Target, a winged helix-turn-helix domain-containing protein from Pseudonocardiaceae: MTHTVRVHDRPVPLTRKEFELLTLLACHPGDVVGRRQILRQVWDDDDLTRSRTIDTHVNSLRRKLGSSDWVVTVRGVGFRLAEI
Starting binder, a 94-residue minibinder: MRERRRKKVVLELELTFKVDDNEFTLKITFYREKNGKEVELHLEVTYGGKTHDARIKRDKRPEVSEAIFSLLRNEPSSKTVKELIEALEKISKQ

Predicted starting complex, target first:
């Protein structure tokens, strides 16, 4: 299985989990995806006490995508994809 | 308007793998106008030498998301590819 991501034609190397997280957010652009749904769909897990793994991956996505505007934190709920 | 073409940040995600000796490619393109009203999600699936594509409206995104993640998480199979293609065809017939 091969996966690639491009931002303005620039390749961005992602891990499998980073790719899956980004794909999930991109499937719901502008909509908040909740932490429980993210854990279930990307990590096959429903234990919210482990949701800090999401934050680690979001931070990595922000750095790799080159802008903090791509992923928005919605406190107490989850994350959404946005753009400038 | 038009000549300044409101800059749209384009995010393109592409994955490729083999399913039952056929190559499967899914391309997801995302962009948004600065005004926030024109968010577009475009999917293109190539499988068995055929291409299926659709622009995904907001009310159809959950169905498409479920089909994509069934493919990504569980087991890539001709069944999950068929489900994704059916979802895309249903959306394009709107």
């Amino acid at each position: 299985m091969t996966h690639t991501v491009r931002v303005h034609d620039r390749p961005v190397p992602l891990t499998r989990k980073e790719f899956e997280l980004l794909t999930l957010l991109a499937c719901h652009p502008g909509d908040v995806v909740g932490r429980r749904q993210i854990l279930r769909q990307v990590w096959d897990d429903d234990d919210l006490t482990r949701s800090r793994t999401i934050d680690t991956h979001v931070n990595s996505l922000r750095r790799k995508l080159g802008s903090s505007d791509w992923v928005v934190t919605v406190r107490g709920v989850g994350f959404r994809l946005a753009e400038i | 308007m038009r000549e300044r073409r409101r800059k749209k940040v384009v995010l393109e995600l592409e994955l490729t793998f083999k399913v039952d000796d056929n190559e499967f490619t899914l391309k997801i393109t995302f962009y948004r106008e600065k005004n926030g009203k024109e968010v577009e999600l475009h999917l293109e699936v190539t499988y068995g030498g055929k291409t299926h594509d659709a622009r995904i409206k907001r009310d159809k995104r959950p169905e498409v998301s479920e089909a994509i993640f069934s493919l990504l998480r569980n087991e890539p199979s001709s069944k999950t590819v068929k489900e994704l293609i059916e979802a895309l065809e249903k959306i394009s017939k709107q």

The winged helix-turn-helix is a widespread DNA-binding fold. The structures and binding effects described here were all computed by models; none was measured in an experiment.

The binder's site on the target had three parts. The first was the target's edge strand, Thr2 to Val7, with Met1 and His8 at its ends. The second was a helix offering Phe19, Glu20, Leu22, Thr23, Leu24 and Cys27, followed by a loop with His28 and Pro29. The third was a rim formed by Trp70 and the chain's end at Ile84.

In the starting design, the binder's first strand ran along the target's edge strand. Binder residues Val10, Glu12, Glu14 and Thr16 made backbone hydrogen bonds with target residues His8, Arg6, Thr4 and Thr2. Between them, Leu11, Leu13 and Leu15 turned greasy side chains toward the target, where Leu13 met Val5, Phe19, Leu22 and Thr23. The binder's first helix lay across the target's helix and loop: Arg61 rested on Pro29, Phe69 sat among Glu20, Thr23, Leu24 and Gln41, and Arg73 formed a salt bridge with Asp44.

Each mutant below was compared with the parent, meaning the best design up to that point. A mutant with stronger predicted binding became the new parent.

The first mutant carried four swaps: Glu12 to Lys, Arg32 to Gln, Lys34 to His and Ile68 to Thr. Predicted binding was weaker, and the parent stayed. Lys12 kept the backbone pairing with the target's Arg6 and added a salt bridge with Asp9, while Gln32 gained a hydrogen bond to the backbone of Ile84. Residue 34 had no lasting contact either way. On the helix, Ile68 had lightly touched Thr23 and Cys27, and Thr68 touched neither. Val10 also lost its backbone pairing with His8. Exchanging a greasy side chain for a polar one at 68 may have contributed, but the four swaps were not separated.

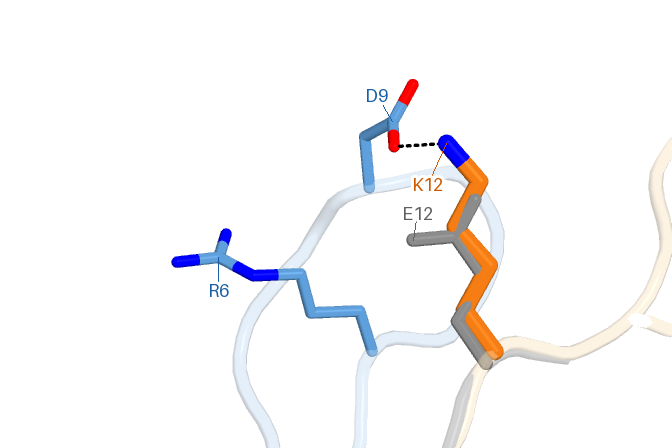
Glu12 to Lys in close-up, with the old side chain gray, the new one orange, and the target's Arg6 and Asp9 blue. The close-ups each come from a single predicted structure, whose polar contacts are dashed; only those that persist from model to model count as bonds in the text.

Next came a single swap in the middle of the first strand, Glu14 to Phe. Predicted binding was essentially unchanged, so the parent was kept. Both residues made the same backbone hydrogen bond with the target's Thr4, and neither side chain had a recorded contact of its own. That probably explains why so drastic a change, from charged to aromatic, mattered so little.

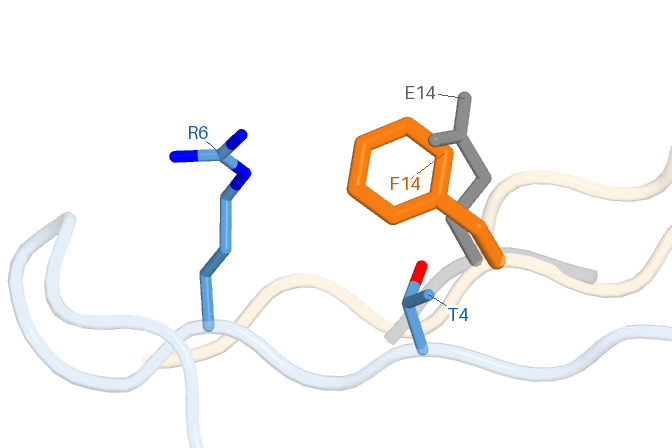
Glu14 to Phe, with the target's Thr4 and Arg6.

Another mutant had Lys8 to Arg, at the start of the same strand. There was no clear change in predicted binding, and the parent remained in place. Lysine and arginine alike only grazed the target's His8. The swap also preserved the positive charge, so little difference would be expected.

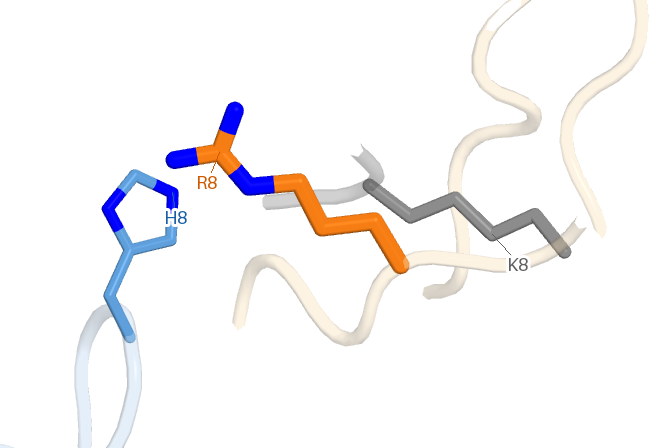
Lys8 to Arg near the target's His8, with the old binder laid onto the new pose.

Two swaps were then combined: Glu14 to Gln on the first strand and Val39 to Leu in a loop. Predicted binding was stronger, and this mutant became the parent. Gln14 kept the backbone bond with Thr4. Val39 had rested on Pro29, whereas the larger Leu39 lay against Glu83. Elsewhere, Val10 gained side-chain contact with His8, and Arg61 lost a hydrogen bond to the backbone of Pro29. With both swaps made together, the contacts did not show which one helped.

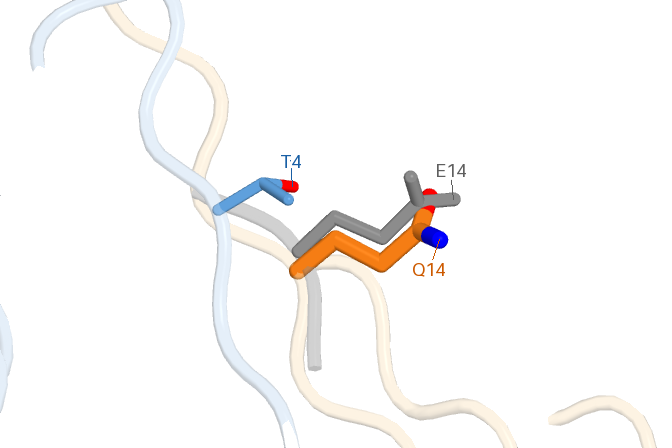
Glu14 to Gln beside the target's Thr4.

The following mutant changed one helix residue, Arg61 to Tyr. Predicted binding was far stronger, and Tyr61 was carried forward in the new parent. Both side chains lay against the target's Pro29, so the gain did not come from reaching a new residue there. A likely reason is that a neutral aromatic ring suits a proline surface better than a charged arginine does. The surroundings shifted too: Glu12 now touched Arg6, Leu13 regained Val5, and Phe30 moved from Leu81 to Cys27. In exchange, Leu39 lost Glu83 and Leu41 lost Cys27. As the only swap made, Arg61 to Tyr could be credited with the overall effect.

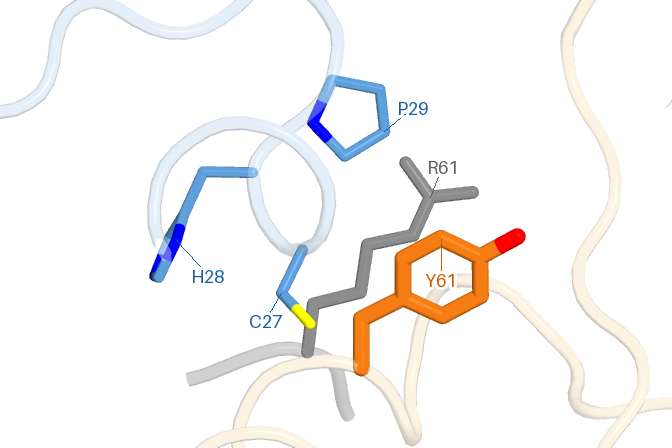
Arg61 to Tyr, with the target's Cys27, His28 and Pro29.

Four swaps followed in one mutant: Val9 to Lys, Gln14 to Glu, Thr16 to Ile and Phe69 to Met. It was predicted to bind more weakly than the parent, which stayed. Lys9 lightly touched Asp9 as well as His8, and residues 14 and 16 kept their backbone bonds with Thr4 and Thr2. Met69 held the same neighbors as Phe69: Glu20, Leu24 and Gln41. Leu72 gained Phe19, but Phe30 lost Cys27, and the binder's Glu12 came near the like-charged Asp9. These mixed changes did not identify a culprit.

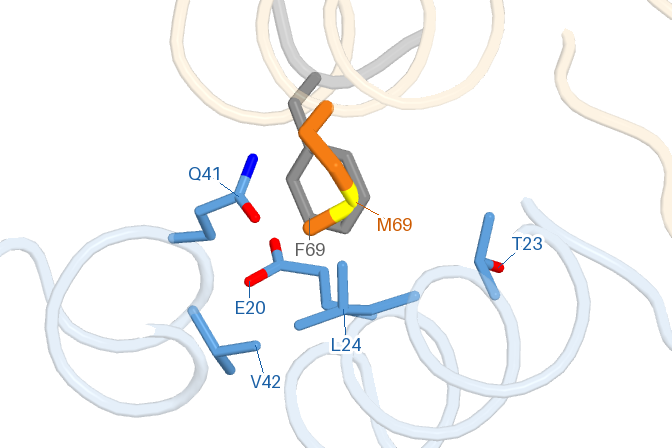
Phe69 to Met, with the target's Glu20, Thr23, Leu24, Gln41 and Val42.

The next mutant tested Leu13 to Ile, on the strand's greasy face. This gave weaker predicted binding, leaving the parent as it was. Leu13 had touched Val5, Phe19, Leu22 and Thr23; Ile13 kept only Phe19 and Thr23. The two side chains are equally large and similarly greasy, so the difference probably lay in shape, with leucine better suited to this pocket. Leu72 picked up Phe19, while Leu15 lost Met1.

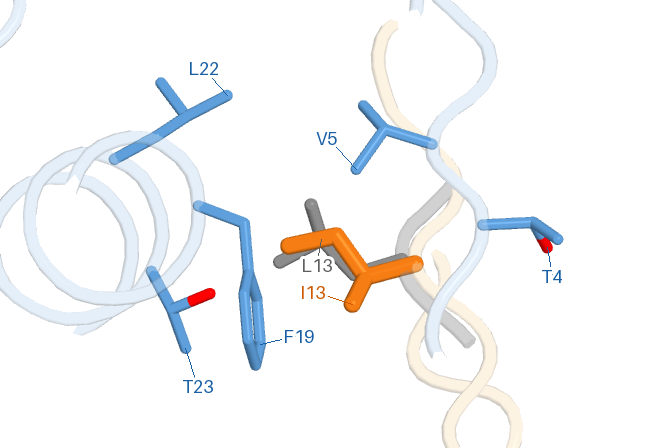
Leu13 to Ile, with the target's Thr4, Val5, Phe19, Leu22 and Thr23.

Two helix residues changed together in another mutant: Ser65 to Trp and Arg73 to Asp. Predicted binding became far weaker, and the parent was retained. Trp65 still lay against Cys27, as Ser65 had, and Asp73 brushed Gln41 just as Arg73 had. The losses were nearby: Phe30 left Cys27, Tyr61 left Pro29, and Phe69 left Glu20. Tryptophan's bulk may have crowded out these neighbors, but the reversed charge at 73 was not tested separately.

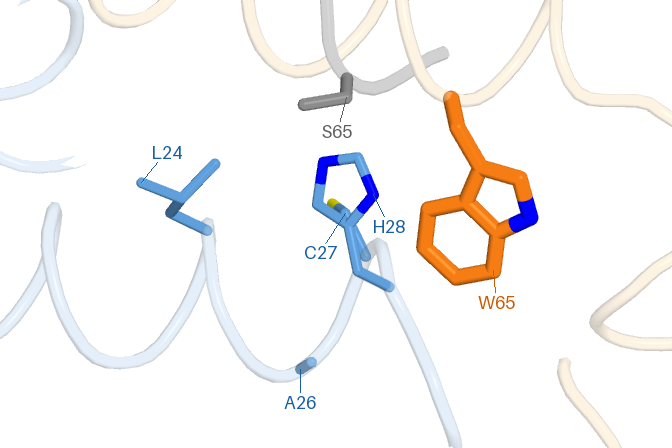
Ser65 to Trp, with the target's Leu24, Ala26, Cys27 and His28.

Leu15 to Ala was tried next, again on the strand's greasy face. The parent held its place, because predicted binding was weaker. Ala15 still touched Met1 and Phe19, the same residues Leu15 had met. However, alanine is much smaller and probably covered less of that greasy surface. Leu39 gained Ile84, and Leu72 lost Glu20.

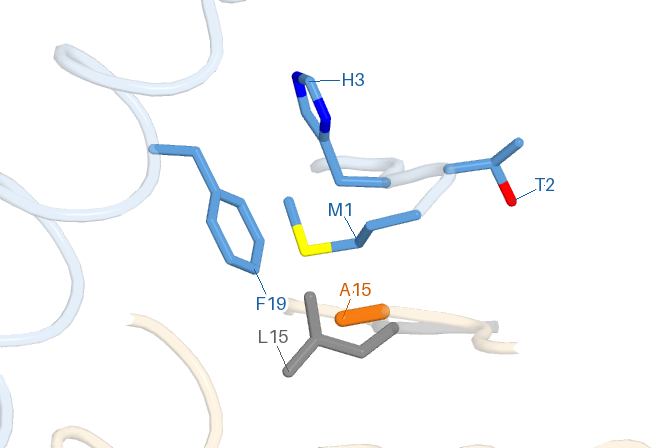
Leu15 to Ala, with the target's Met1, Thr2, His3 and Phe19.

Another mutant combined Val10 to Ile, Gln14 to Lys, Ile28 to Val and Ile68 to Val. Its predicted binding was stronger, so all four swaps passed into the new parent. Ile10 kept its backbone bond and side-chain contact with His8, and traded Trp70 for Ile84. Lys14 kept the bond with Thr4, Val28 had no steady contact, just like Ile28, and Val68 stayed on Thr23. Around the loop, Leu39 returned to Pro29, Arg58 gained a hydrogen bond to that proline's backbone, and Pro62 met His28. Leu15 lost Met1. The slightly larger greasy side chain at 10 may have helped at the rim, but the gain belonged to the group.

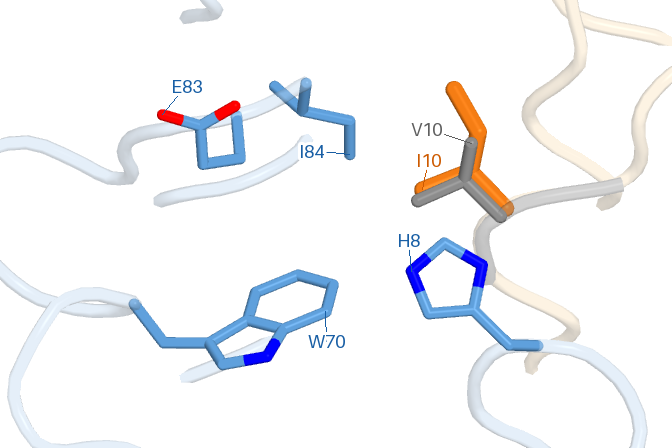
Val10 to Ile, with the target's His8, Trp70, Glu83 and Ile84.

On the helix, the next swap was Leu72 to Val. Predicted binding was weaker than with leucine, and the parent was unchanged. Leu72 had reached Met1, Phe19 and Glu20. Val72 gave up Met1, kept the other two, and added Thr23 and a hydrogen bond from its own backbone to Arg16. Arg58 lost its contacts with Pro29, and Leu15 moved from His3 to Met1. The smaller valine probably filled the space near Met1 less well.

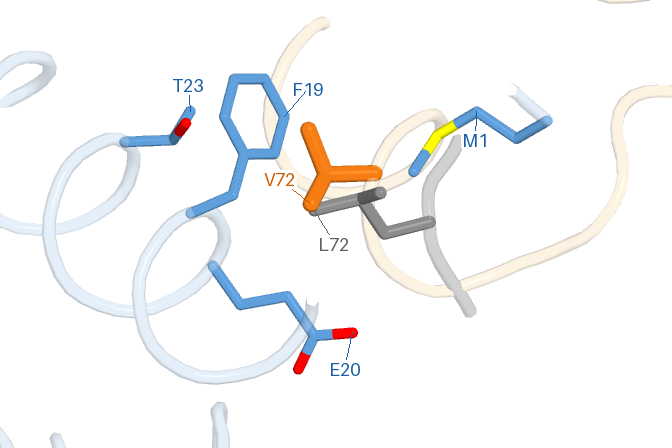
Leu72 to Val, with the target's Met1, Phe19, Glu20 and Thr23 and the old binder laid onto the new pose.

The swaps Leu13 to Ile and Phe69 to Met then appeared in one mutant. Together they weakened predicted binding, and the parent stayed. Ile13 lost Val5 but kept Phe19 and Thr23, while Met69 lost Thr23 and kept Glu20, Leu24 and Gln41. Arg73 also lost its salt bridge with Glu20 and its hydrogen bond to the backbone of Val42. Leu13 to Ile had been unfavorable alone in an earlier parent, so it plausibly contributed here; the share due to Met69 remained unknown.

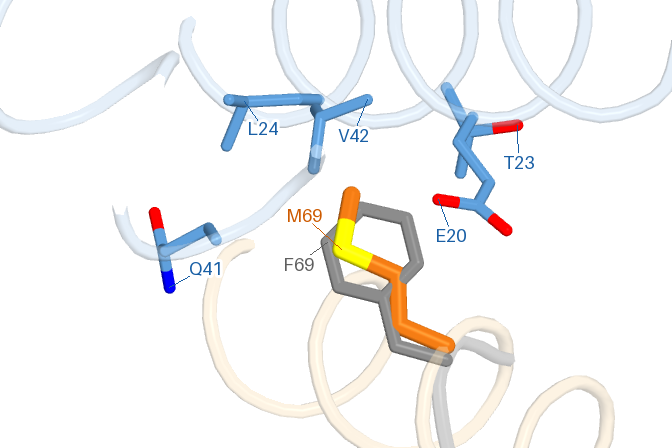
Phe69 to Met, with the target's Glu20, Thr23, Leu24, Gln41 and Val42.

A further mutant held four swaps: Glu12 to Asn, Leu13 to Pro, Leu15 to Ile and Pro62 to Glu. Predicted binding was far weaker, and the parent was kept. In the parent, Glu12 paired with Arg6, Leu13 touched Val5, Phe19 and Thr23, Leu15 touched His3 and Phe19, and Pro62 met His28. For the mutant, the model could not settle on a trustworthy arrangement, so no new contacts could be compared. Proline fits poorly within a strand because its backbone lacks the usual N–H, which makes it a reasonable suspect, though not an isolated one.

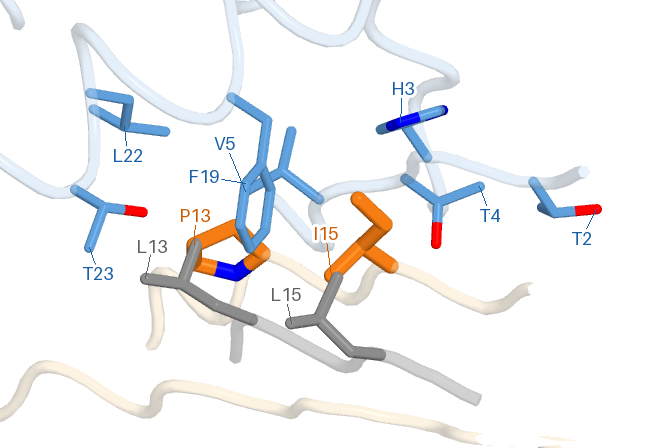
Leu13 to Pro and Leu15 to Ile, with the target's Thr2, His3, Thr4, Val5, Phe19, Leu22 and Thr23.

Leu15 to Ala was then repeated in the newer parent. Here too, predicted binding was weaker, and Leu15 remained. Ala15 kept Phe19 but lost His3. Leu13 gained Leu22, yet Leu39 and Arg58 both lost Pro29, and Tyr61 lost Cys27. As before, the smaller side chain probably left greasy surface less well covered.

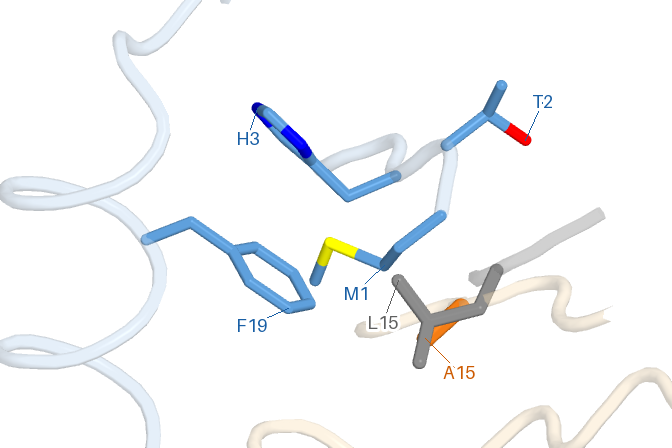
Leu15 to Ala in the newer parent, with the target's Met1, Thr2, His3 and Phe19.

At the neighboring greasy position, the swap was Leu13 to Ala. The result was far weaker predicted binding, and the parent kept its leucine. Ala13 held on to Phe19 alone, losing Val5 and Thr23. Glu12 no longer touched Arg6, and Arg58 lost Pro29. Cutting back a large greasy side chain at this central spot probably left a gap.

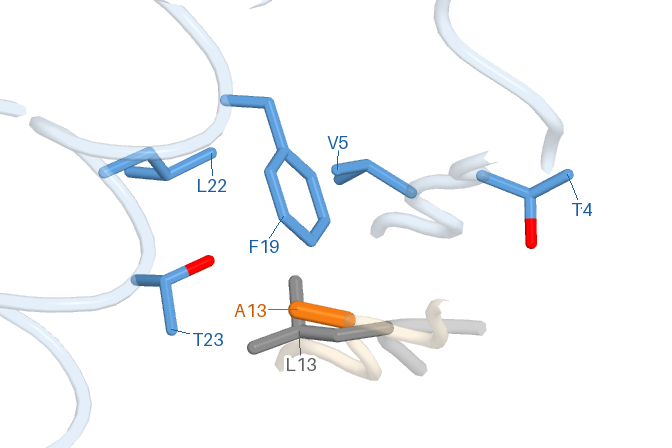
Leu13 to Ala, with the target's Thr4, Val5, Phe19, Leu22 and Thr23.

One more mutant carried Glu66 to Asp, on the helix. Predicted binding stayed about level, so the parent was not replaced. Both residues only skimmed Gln41, and both are negatively charged, which fits the lack of effect.

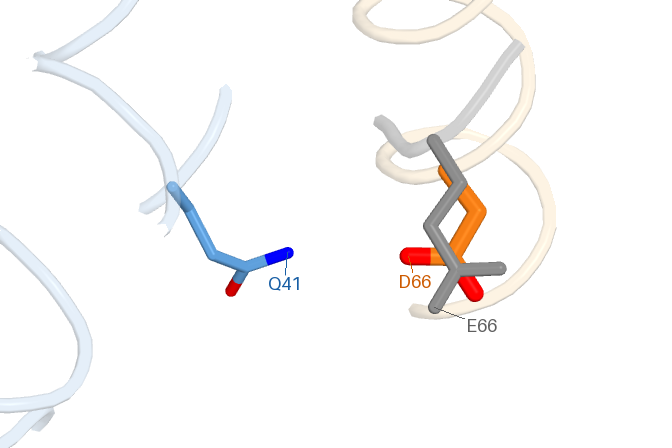
Glu66 to Asp near the target's Gln41.

The best design overall was therefore the parent formed when Ile10, Lys14, Val28 and Val68 joined Leu39 and Tyr61. Its predicted binding was far stronger than the starting design's, and its modelled interface was confident.

Final binder: MRERRRKKVILELKLTFKVDDNEFTLKVTFYREKNGKELELHLEVTYGGKTHDARIKRDKYPEVSEAVFSLLRNEPSSKTVKELIEALEKISKQ

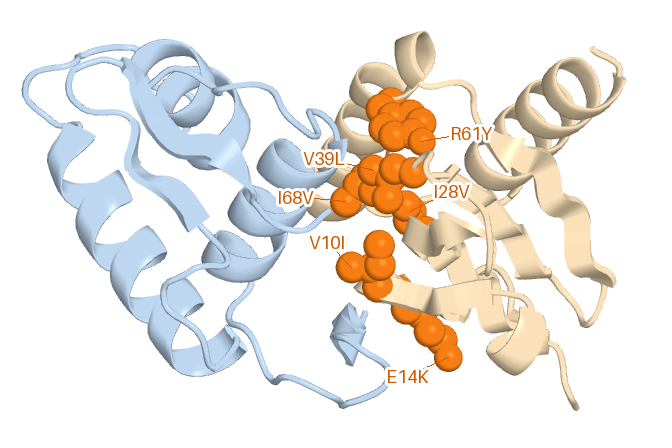
The whole final complex, with the target pale blue, the binder pale orange, and the side chains that differ from the start shown as orange spheres.

Overall, the predictions favored a binder strand that paired with the target's edge strand and turned large, greasy side chains toward its helix. Leucine was the best residue tried at 13, where isoleucine was weaker and alanine far weaker, and at 15, where alanine was weaker in two different parents. On the binder's helix, leucine at 72 was favored over valine, near Met1, Phe19 and Glu20.

Around Pro29, the clearest preference was for an aromatic side chain: tyrosine at 61 gave a large gain by itself. Isoleucine at 10, leucine at 39 and valine at 68 belonged to successful groups, so their individual value was less certain. Phenylalanine at 69 was worth keeping, since methionine appeared only in weaker mutants, though never alone. Arginine at 73 suited the final model, where it formed a salt bridge with Glu20.

Position 14 was tolerant, because its link to Thr4 ran through the backbone. Like-charged exchanges at 8 and 66, both at the margins, also made little difference. The main things to avoid were trimming the leucines at 13 and 15 and, with less certainty, placing proline within the pairing strand or tryptophan at 65.